# Side-chain replacements in an antibody Fv against a DUF4440 protein

The target was a DUF4440 domain-containing protein from Bacteroidota: MRNCVLTLLLLSLSYFAIAQSKADQDEIYGILNRQNGDWNRGDVKSFMKGYWESDSLMFVGKNGVTYGYNQTYENYLKRYPDRASMGTLKFEFINLTFPAKNAAFLVGKWNLTRPEKGDIGGHYTLLWKKIKGKWLIICDHSS

The starting Fv, numbered sequentially along each chain, was: VH: QVQLVQSGAEVKKPGSSVKVSCKASGGTSDSNVFHWVRQAPGQGLEWIGRINASNGKTNYNQKFKGRATITADKSTSTAYMELSSLRSEDTAVYYCARLFVKRGRRRKYWGQGTLVTVSS VL: QIQLTQSPSSLSASVGDRVTITCSASSSVNEIYWYQQKPGKAPKAWIYYTNKLYSGVPSRFSGSGSGTDYTLTISSLQPEDFATYYCQQLYETPYTFGGGTKVEIK

Here is the predicted structure of the unmutated complex.
Amino acid sequence: MRNCVLTLLLLSLSYFAIAQSKADQDEIYGILNRQNGDWNRGDVKSFMKGYWESDSLMFVGKNGVTYGYNQTYENYLKRYPDRASMGTLKFEFINLTFPAKNAAFLVGKWNLTRPEKGDIGGHYTLLWKKIKGKWLIICDHSS
Amino acid sequence: QVQLVQSGAEVKKPGSSVKVSCKASGGTSDSNVFHWVRQAPGQGLEWIGRINASNGKTNYNQKFKGRATITADKSTSTAYMELSSLRSEDTAVYYCARLFVKRGRRRKYWGQGTLVTVSS
Amino acid sequence: QIQLTQSPSSLSASVGDRVTITCSASSSVNEIYWYQQKPGKAPKAWIYYTNKLYSGVPSRFSGSGSGTDYTLTISSLQPEDFATYYCQQLYETPYTFGGGTKVEIK
């Protein structure tokens, strides 16, 4: 009796943990897919909604670290001033891990198809935190 | 000022190859991509492929799988399109095209076209 | 590959008429590009990003649309607008063209 109850409790806790992890994965991939669509409509303002709206946001690029949401947004607008420069974005998701229940680490590839300017692409890593029930990118390292 | 000048018309036998050139002159462009497009008599436009002249990367229309080869020579600002195993249905005017953007002005230039006639 | 269907394939209209040409994509694209071609000449780039005119294109031309359905409109047809118009997508390779719309003076 006691061993059967303990076994059933352990099985139910494992099932619950698997279901919660699946929901968190779906939310993170959903945010990235929405960002992909926003970019491809030319909507950088909506694209920024995936990021933590904080002065502490970090964006690590080839030329160094940008601190803050507003500066990151302005840098996107400066680097991608027109649709030819923005191109068509495609994400490829390589790996997503959860170091803690409210933290996630995603590794991926990005490609901008630019029919007239030539394609560019690279890899990225995203550090996510669940803040007030929402998954947000708190550090983006793109190369 | 900016021009894309193509090589002259050619008459070819079935089974042979043709290589068309496209020289860019009269300025510089932030865009490094040359496109190749053809138009058979009385027909519409058909995209063949493109090359990024800065790194040599190409993309082809799968319809021309294994028959089309696009290259570029940065030192002469010239792109080339070679089509092998020619057939009568390859008779067309072949165009190159390139985008030029400077200070908000946008122009897409087309070469004058190169007629390739494939007949026995 | 993405197919572009232009409609109509040809039309006859009088000087001063409003002319509308459609381009329908087999799957969603971000934008459409338009070209004007006169007999015996290379195509000319006409409209980019769906609704922006290249330099030198008269303001009577306009473009609109999203997703799969796009249009080119001439608000008041002029004799020099007699040409064939092609749409093109640059969303994914092969960068296909529509079949063309021939505009003739009635």

All structures and outcomes described here are predictions from a model, and none was checked by experiment.

1. The first mutant combined heavy-chain L99A in CDR-H3 with light-chain L90I in CDR-L3, and it was inferior to the starting design by the score. One replacement shortened a leucine and the other moved a leucine's branch closer to the backbone. Neither design could be placed reliably on the target, so contacts offered no explanation. The starting design remained the current lead.

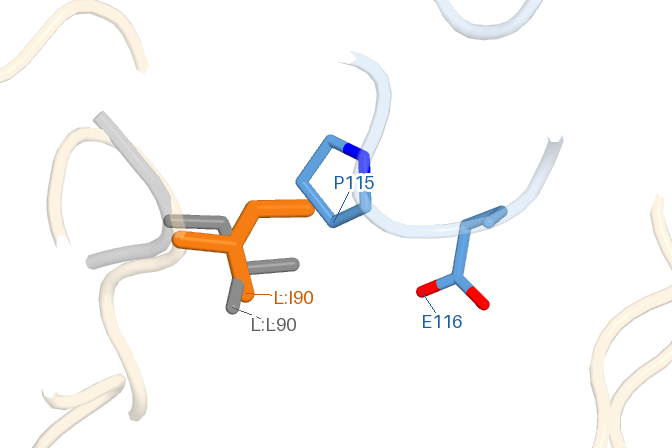
Light-chain L90I is shown with target P115 and E116, the old side chain in gray, the new one in orange and the target residues in blue. The close-ups each come from a single predicted structure, whose polar contacts are dashed; some don't hold up in repeat predictions, and the text doesn't count them.

2. Heavy-chain N52D, in CDR-H2, gave a predicted gain and was carried forward. The antibody now had a defined position on the target, with D52 just grazing the target's loop residues G118 and D119. The replacement added a negative charge with little change in shape, but such marginal contact did not explain the benefit.

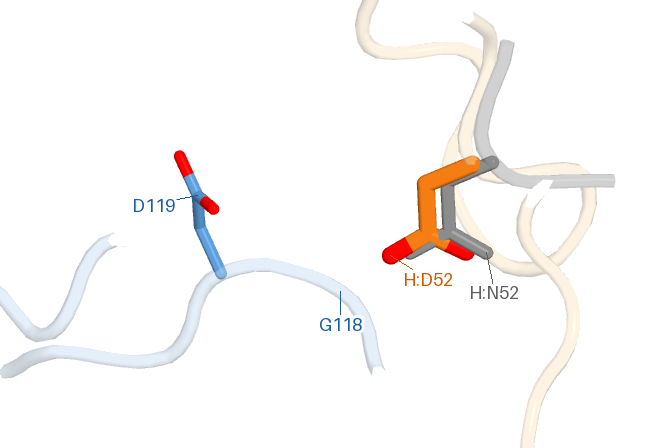
Heavy-chain N52D is shown with target G118 and D119.

3. Light-chain Y95T, in CDR-L3, was computed to be favorable and joined the current lead. Both tyrosine and threonine rested against target P115. Heavy-chain R50 exchanged a hydrogen bond to the target's R114 backbone for packing against P115, while light-chain Y91 gained contact with target N40 and a backbone hydrogen bond to T88. The smaller side chain may have let these residues settle more closely onto the target.

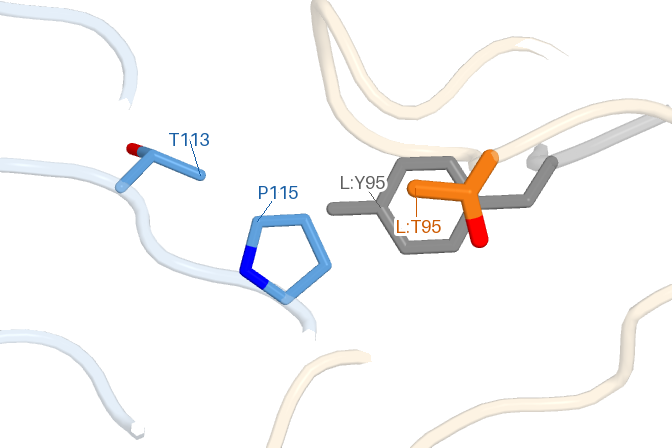
Light-chain Y95T appears with target T113 and P115.

4. With heavy-chain H35W in CDR-H1 and heavy-chain L99H, predicted binding was stronger, and both replacements were kept. Like the histidine before it, W35 lay against target P115 and hydrogen-bonded to its backbone. H99 took over leucine's contact with target E116. A broader ring may suit the proline, and a polar side chain the glutamate, but the contributions could not be separated.

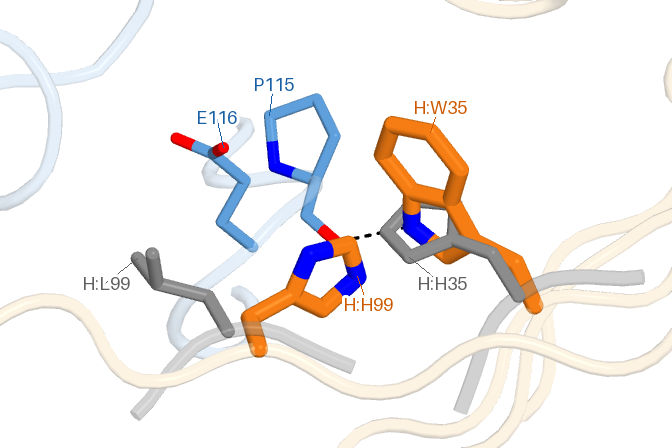
Heavy-chain H35W and L99H are drawn with target P115 and E116.

5. Heavy-chain R50I in CDR-H2 and K108Q in CDR-H3 produced a large predicted loss. R50 had packed against target P115 and formed a salt bridge with D119, while K108 had paired with target E116. Isoleucine only brushed P115, and glutamine found no lasting partner. Heavy-chain V33 also lost its contact with E116, and heavy-chain K57 its bridge to D119. Removing positive charges beside this acidic loop was the likely cause.

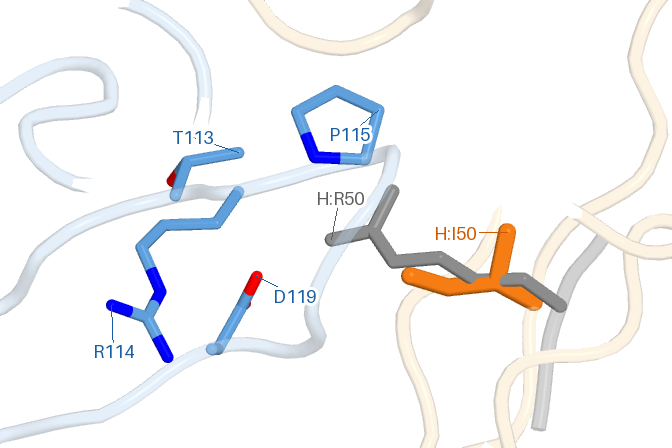
Heavy-chain R50I is shown with target T113, R114, P115 and D119.

6. Pairing heavy-chain K108N with light-chain N30F in CDR-L1 was expected to reduce affinity sharply. In the current lead, K108 formed a salt bridge with target E116, and N30 hydrogen-bonded to the target's N40 backbone while touching R41. The mutant had no dependable binding geometry. Asparagine lacks lysine's charge and a phenyl ring cannot supply that hydrogen bond, so either replacement could have been responsible.

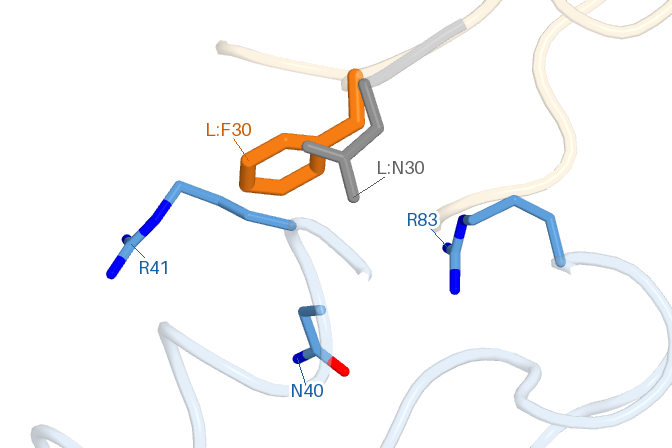
Light-chain N30F, laid onto the earlier design's pose, appears with target N40, R41 and R83.

7. The mutant carrying heavy-chain R106N in CDR-H3 and light-chain L90H was far inferior by the score. R106 had supplied another salt bridge to target E116, and L90 had nestled against P115 and E116. The new complex was too uncertain to read contacts from. Plausibly it suffered from the missing charge, from a polar ring where leucine had fitted, or from both.

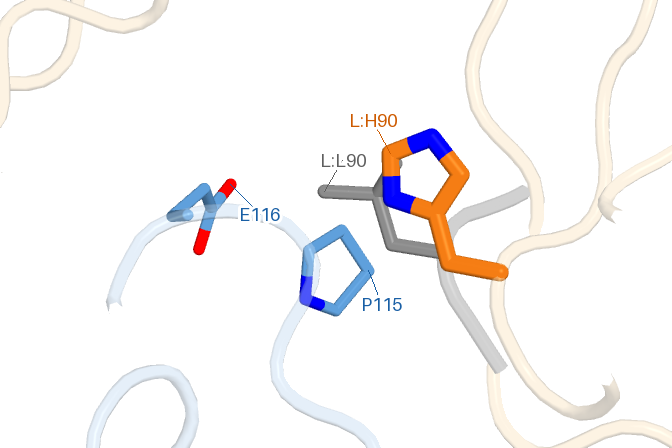
Light-chain L90H is drawn with target P115 and E116.

8. Heavy-chain H99L together with light-chain N30D was computed to be strongly unfavorable. The first restored the original leucine where histidine had contacted target E116. The second put a carboxylate where an amide had hydrogen-bonded to the target's N40 backbone. No trustworthy placement emerged, and this pair alone could not show which replacement mattered more.

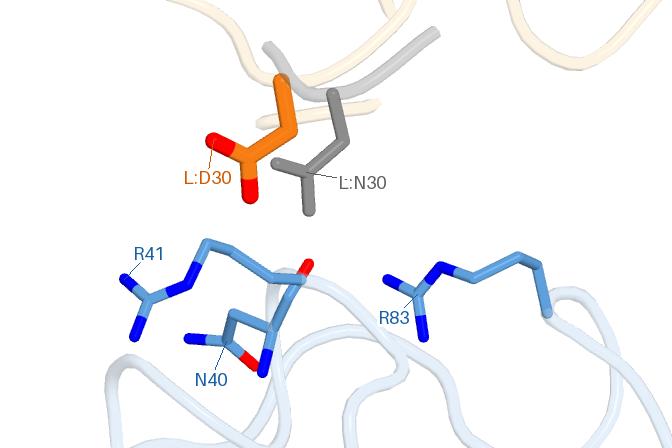
Light-chain N30D is shown with target N40, R41 and R83.

9. With light-chain N30D alone, predicted binding was much weaker than for the current lead. D30 packed against target N40 and R41 and even formed a salt bridge with R83, whose backbone gained a hydrogen bond from light-chain Y49. However, the bond to the N40 backbone disappeared, and heavy-chain K57 let go of target D119. Asparagine's side chain can donate a hydrogen bond and charged aspartate's cannot, which may have mattered more than the new charge pair.

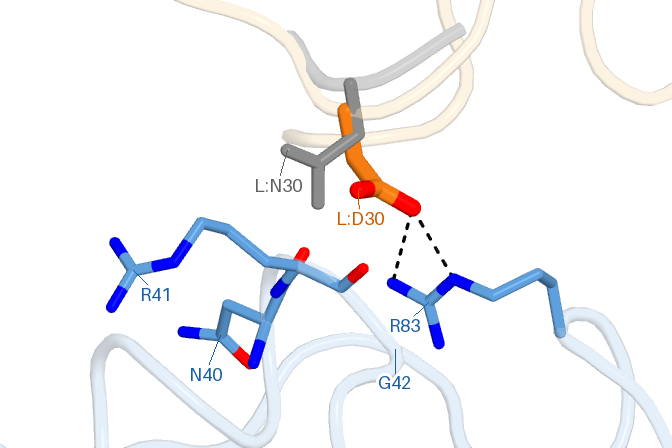
Light-chain N30D appears with target N40, R41, G42 and R83.

10. Heavy-chain R103K in CDR-H3, combined with light-chain L90I, brought a large predicted loss. Arginine had leaned on target P81, whereas lysine kept no stable contact. Isoleucine still touched target P115 and E116, although its different branching may have spoiled the fit. Both replacements preserved chemical class, yet together they were poorly tolerated.

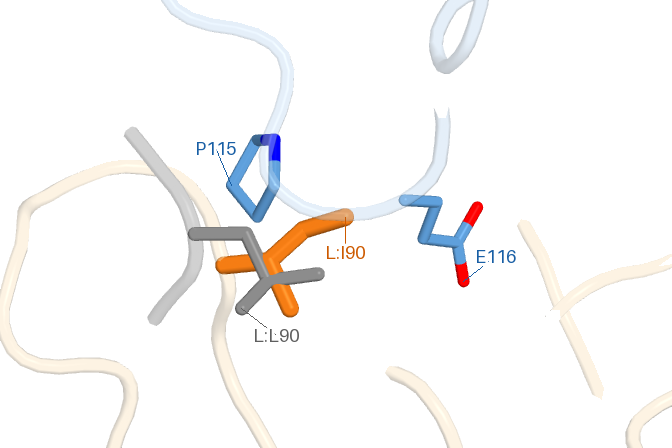
Light-chain L90I is drawn with target P115 and E116.

11. Heavy-chain R106L with light-chain Y49F in CDR-L2 was expected to reduce affinity greatly. Leucine gave up the salt bridge to target E116 and merely skimmed D82. Phenylalanine lay against target D82, R83 and A84 but lacked tyrosine's hydrogen bond to the A84 backbone. Elsewhere, light-chain N30 gained packing against target N40, and heavy-chain K57 lost its packing against D119. The added contact apparently could not make up for the lost polar interactions.

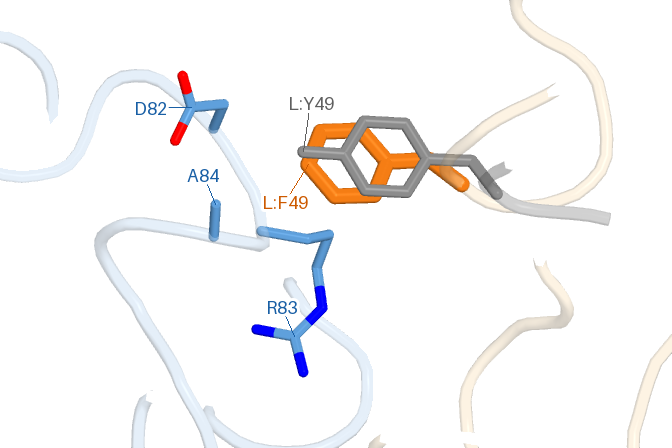
Light-chain Y49F is shown with target D82, R83 and A84.

12. Light-chain Y54R, in CDR-L2, was inferior to the current lead by the score. Tyrosine had made only glancing contact with target E116, and arginine formed no persistent interaction despite its complementary charge. Heavy-chain K57 also lost its packing and salt bridge with target D119. The local contacts explained little, so the cost may have been indirect.

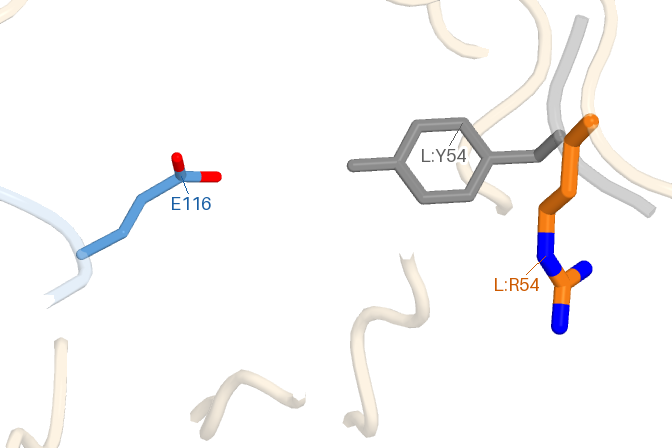
Light-chain Y54R appears with target E116.

13. Light-chain E31R, in CDR-L1, was computed to be unfavorable. Glutamate had formed a salt bridge with R83, in a target helix. Arginine still packed there but brought like charges together, and heavy-chain K108 lost its bridge to target E116. This suggested that the R83 patch preferred an acidic partner, unlike the acidic target loop.

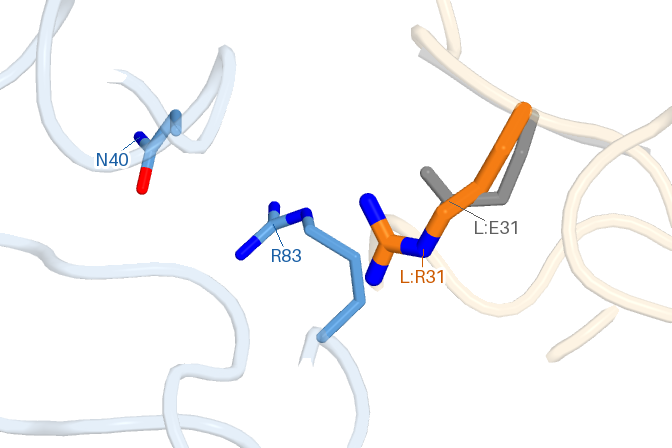
Light-chain E31R is drawn with target N40 and R83.

14. For light-chain E31Q and T95Y together, predicted binding was far weaker. Glutamine removed the charge that had paired with target R83, and tyrosine restored bulk where threonine had met target P115. The mutant could not be positioned with confidence. Both replacements were plausible contributors, since an earlier change at E31 had been costly and threonine had already outperformed tyrosine at position 95.

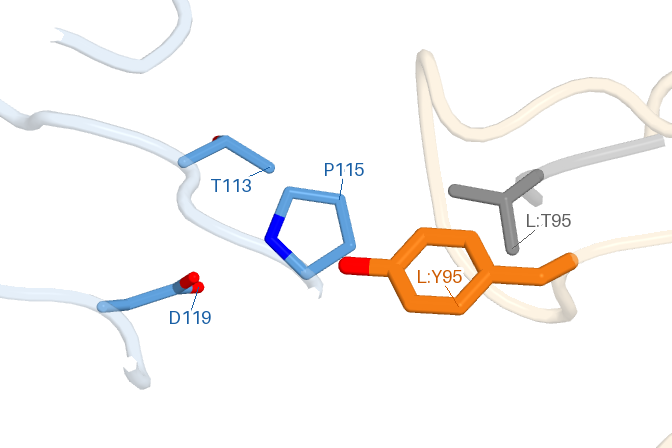
Light-chain T95Y is shown with target T113, P115 and D119.

15. Light-chain E31P led to a large predicted loss. The salt bridge to target R83 vanished, proline scarcely reached N40 and T88, and the antibody shifted. Heavy-chain S31 and H99 gained contacts with target E116 and P115, respectively, and light-chain N30 gained a backbone hydrogen bond to N40. In exchange, heavy-chain V33 and R50 lost their packing against E116 and P115, and heavy-chain W35 its bond to the P115 backbone. Beyond removing the charge, proline may have distorted CDR-L1.

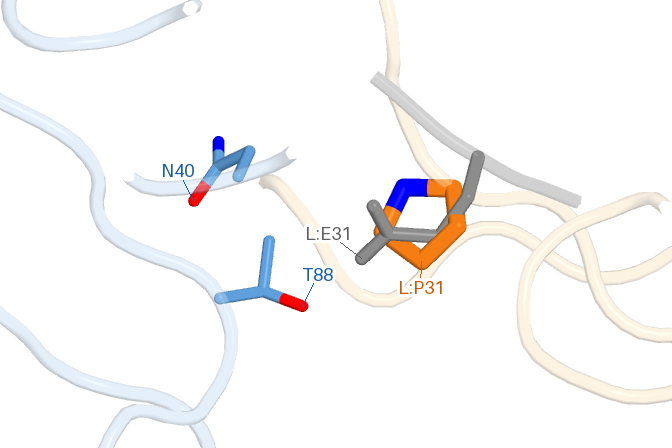
Light-chain E31P appears with target N40 and T88, with the old binder laid onto the new pose.

16. Heavy-chain R103P with light-chain Y49F left predicted binding essentially unchanged, and the current lead was retained. Proline maintained the contact with target P81. Phenylalanine packed against target D82 and R83 without the hydrogen bond to A84. Unless the replacements offset each other, neither the arginine's charge nor the tyrosine's hydroxyl was essential, which pointed to heavy-chain R106L as the likelier problem in mutant 11.

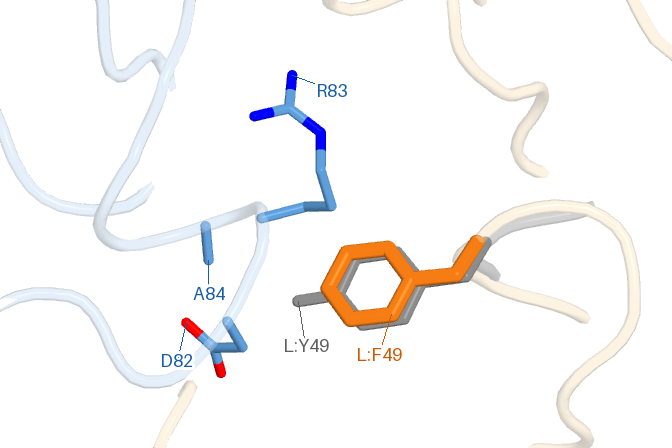
Light-chain Y49F is drawn with target D82, R83 and A84.

17. Heavy-chain H99L and R106Y were together expected to reduce affinity. Leucine still contacted target E116, while tyrosine traded the E116 salt bridge for a hydrogen bond to target D82 and packing against D82 and A84. Heavy-chain W35 gained contact with E116, and heavy-chain K57 lost its packing against D119. Tyrosine's new interactions may have made this loss milder than those involving R106N or R106L, although each mutant carried a different second replacement.

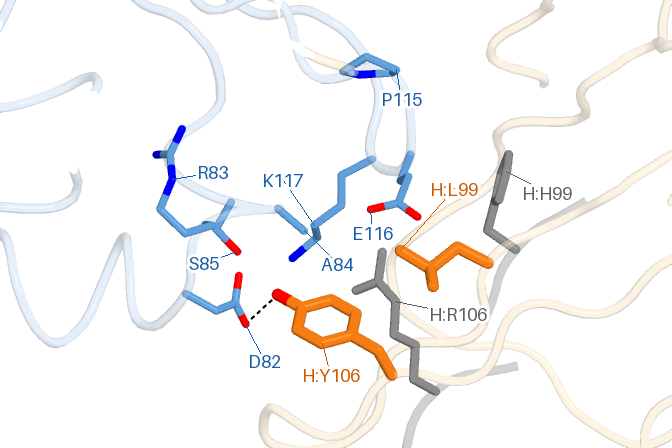
Heavy-chain R106Y and H99L are shown with target residues including D82, A84, P115 and E116.

The best design overall was mutant 4, which carried heavy-chain H35W, N52D and L99H with light-chain Y95T. It was far superior to the starting design by the score, and its interface was predicted with confidence.

Its sequence was: VH: QVQLVQSGAEVKKPGSSVKVSCKASGGTSDSNVFWWVRQAPGQGLEWIGRIDASNGKTNYNQKFKGRATITADKSTSTAYMELSSLRSEDTAVYYCARHFVKRGRRRKYWGQGTLVTVSS VL: QIQLTQSPSSLSASVGDRVTITCSASSSVNEIYWYQQKPGKAPKAWIYYTNKLYSGVPSRFSGSGSGTDYTLTISSLQPEDFATYYCQQLYETPTTFGGGTKVEIK

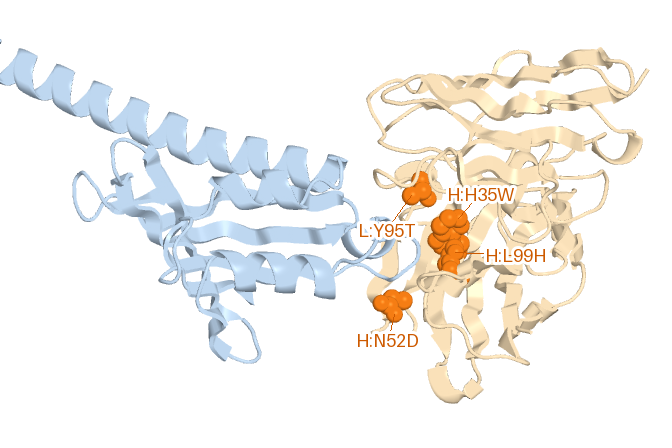
The whole final complex is shown with the target in pale blue, the binder in pale orange and the side chains that differ from the start as orange spheres.

The predictions favored a binder that surrounded the target loop from P115 to D119 with close packing and positive charge. Target P115 was held by heavy-chain W35 and R50 and light-chain L90 and T95, with the small threonine preferred to tyrosine. Heavy-chain V33, H99 and V101 packed against target E116, while heavy-chain S31 and W35 hydrogen-bonded to the loop's backbone. Basic side chains completed the grip: heavy-chain R106 and K108 paired with E116, and heavy-chain R50 and K57 with D119. Aspartate was preferred to asparagine at heavy-chain position 52, for reasons the contacts left open.

On the neighboring target surface, the predictions favored a hydrogen-bonding amide at light-chain position 30 for N40 and an acid at position 31 for R83, with light-chain Y91 resting against N40 and T88. Heavy-chain position 103 and light-chain position 49 jointly tolerated replacements that preserved packing. The predictions argued against removing the salt-bridging charges, placing arginine or proline opposite target R83, or giving up the bond to the N40 backbone, although the heavy-chain charges were only ever removed in double mutants. New contacts repeatedly failed to compensate for the loss of established ones.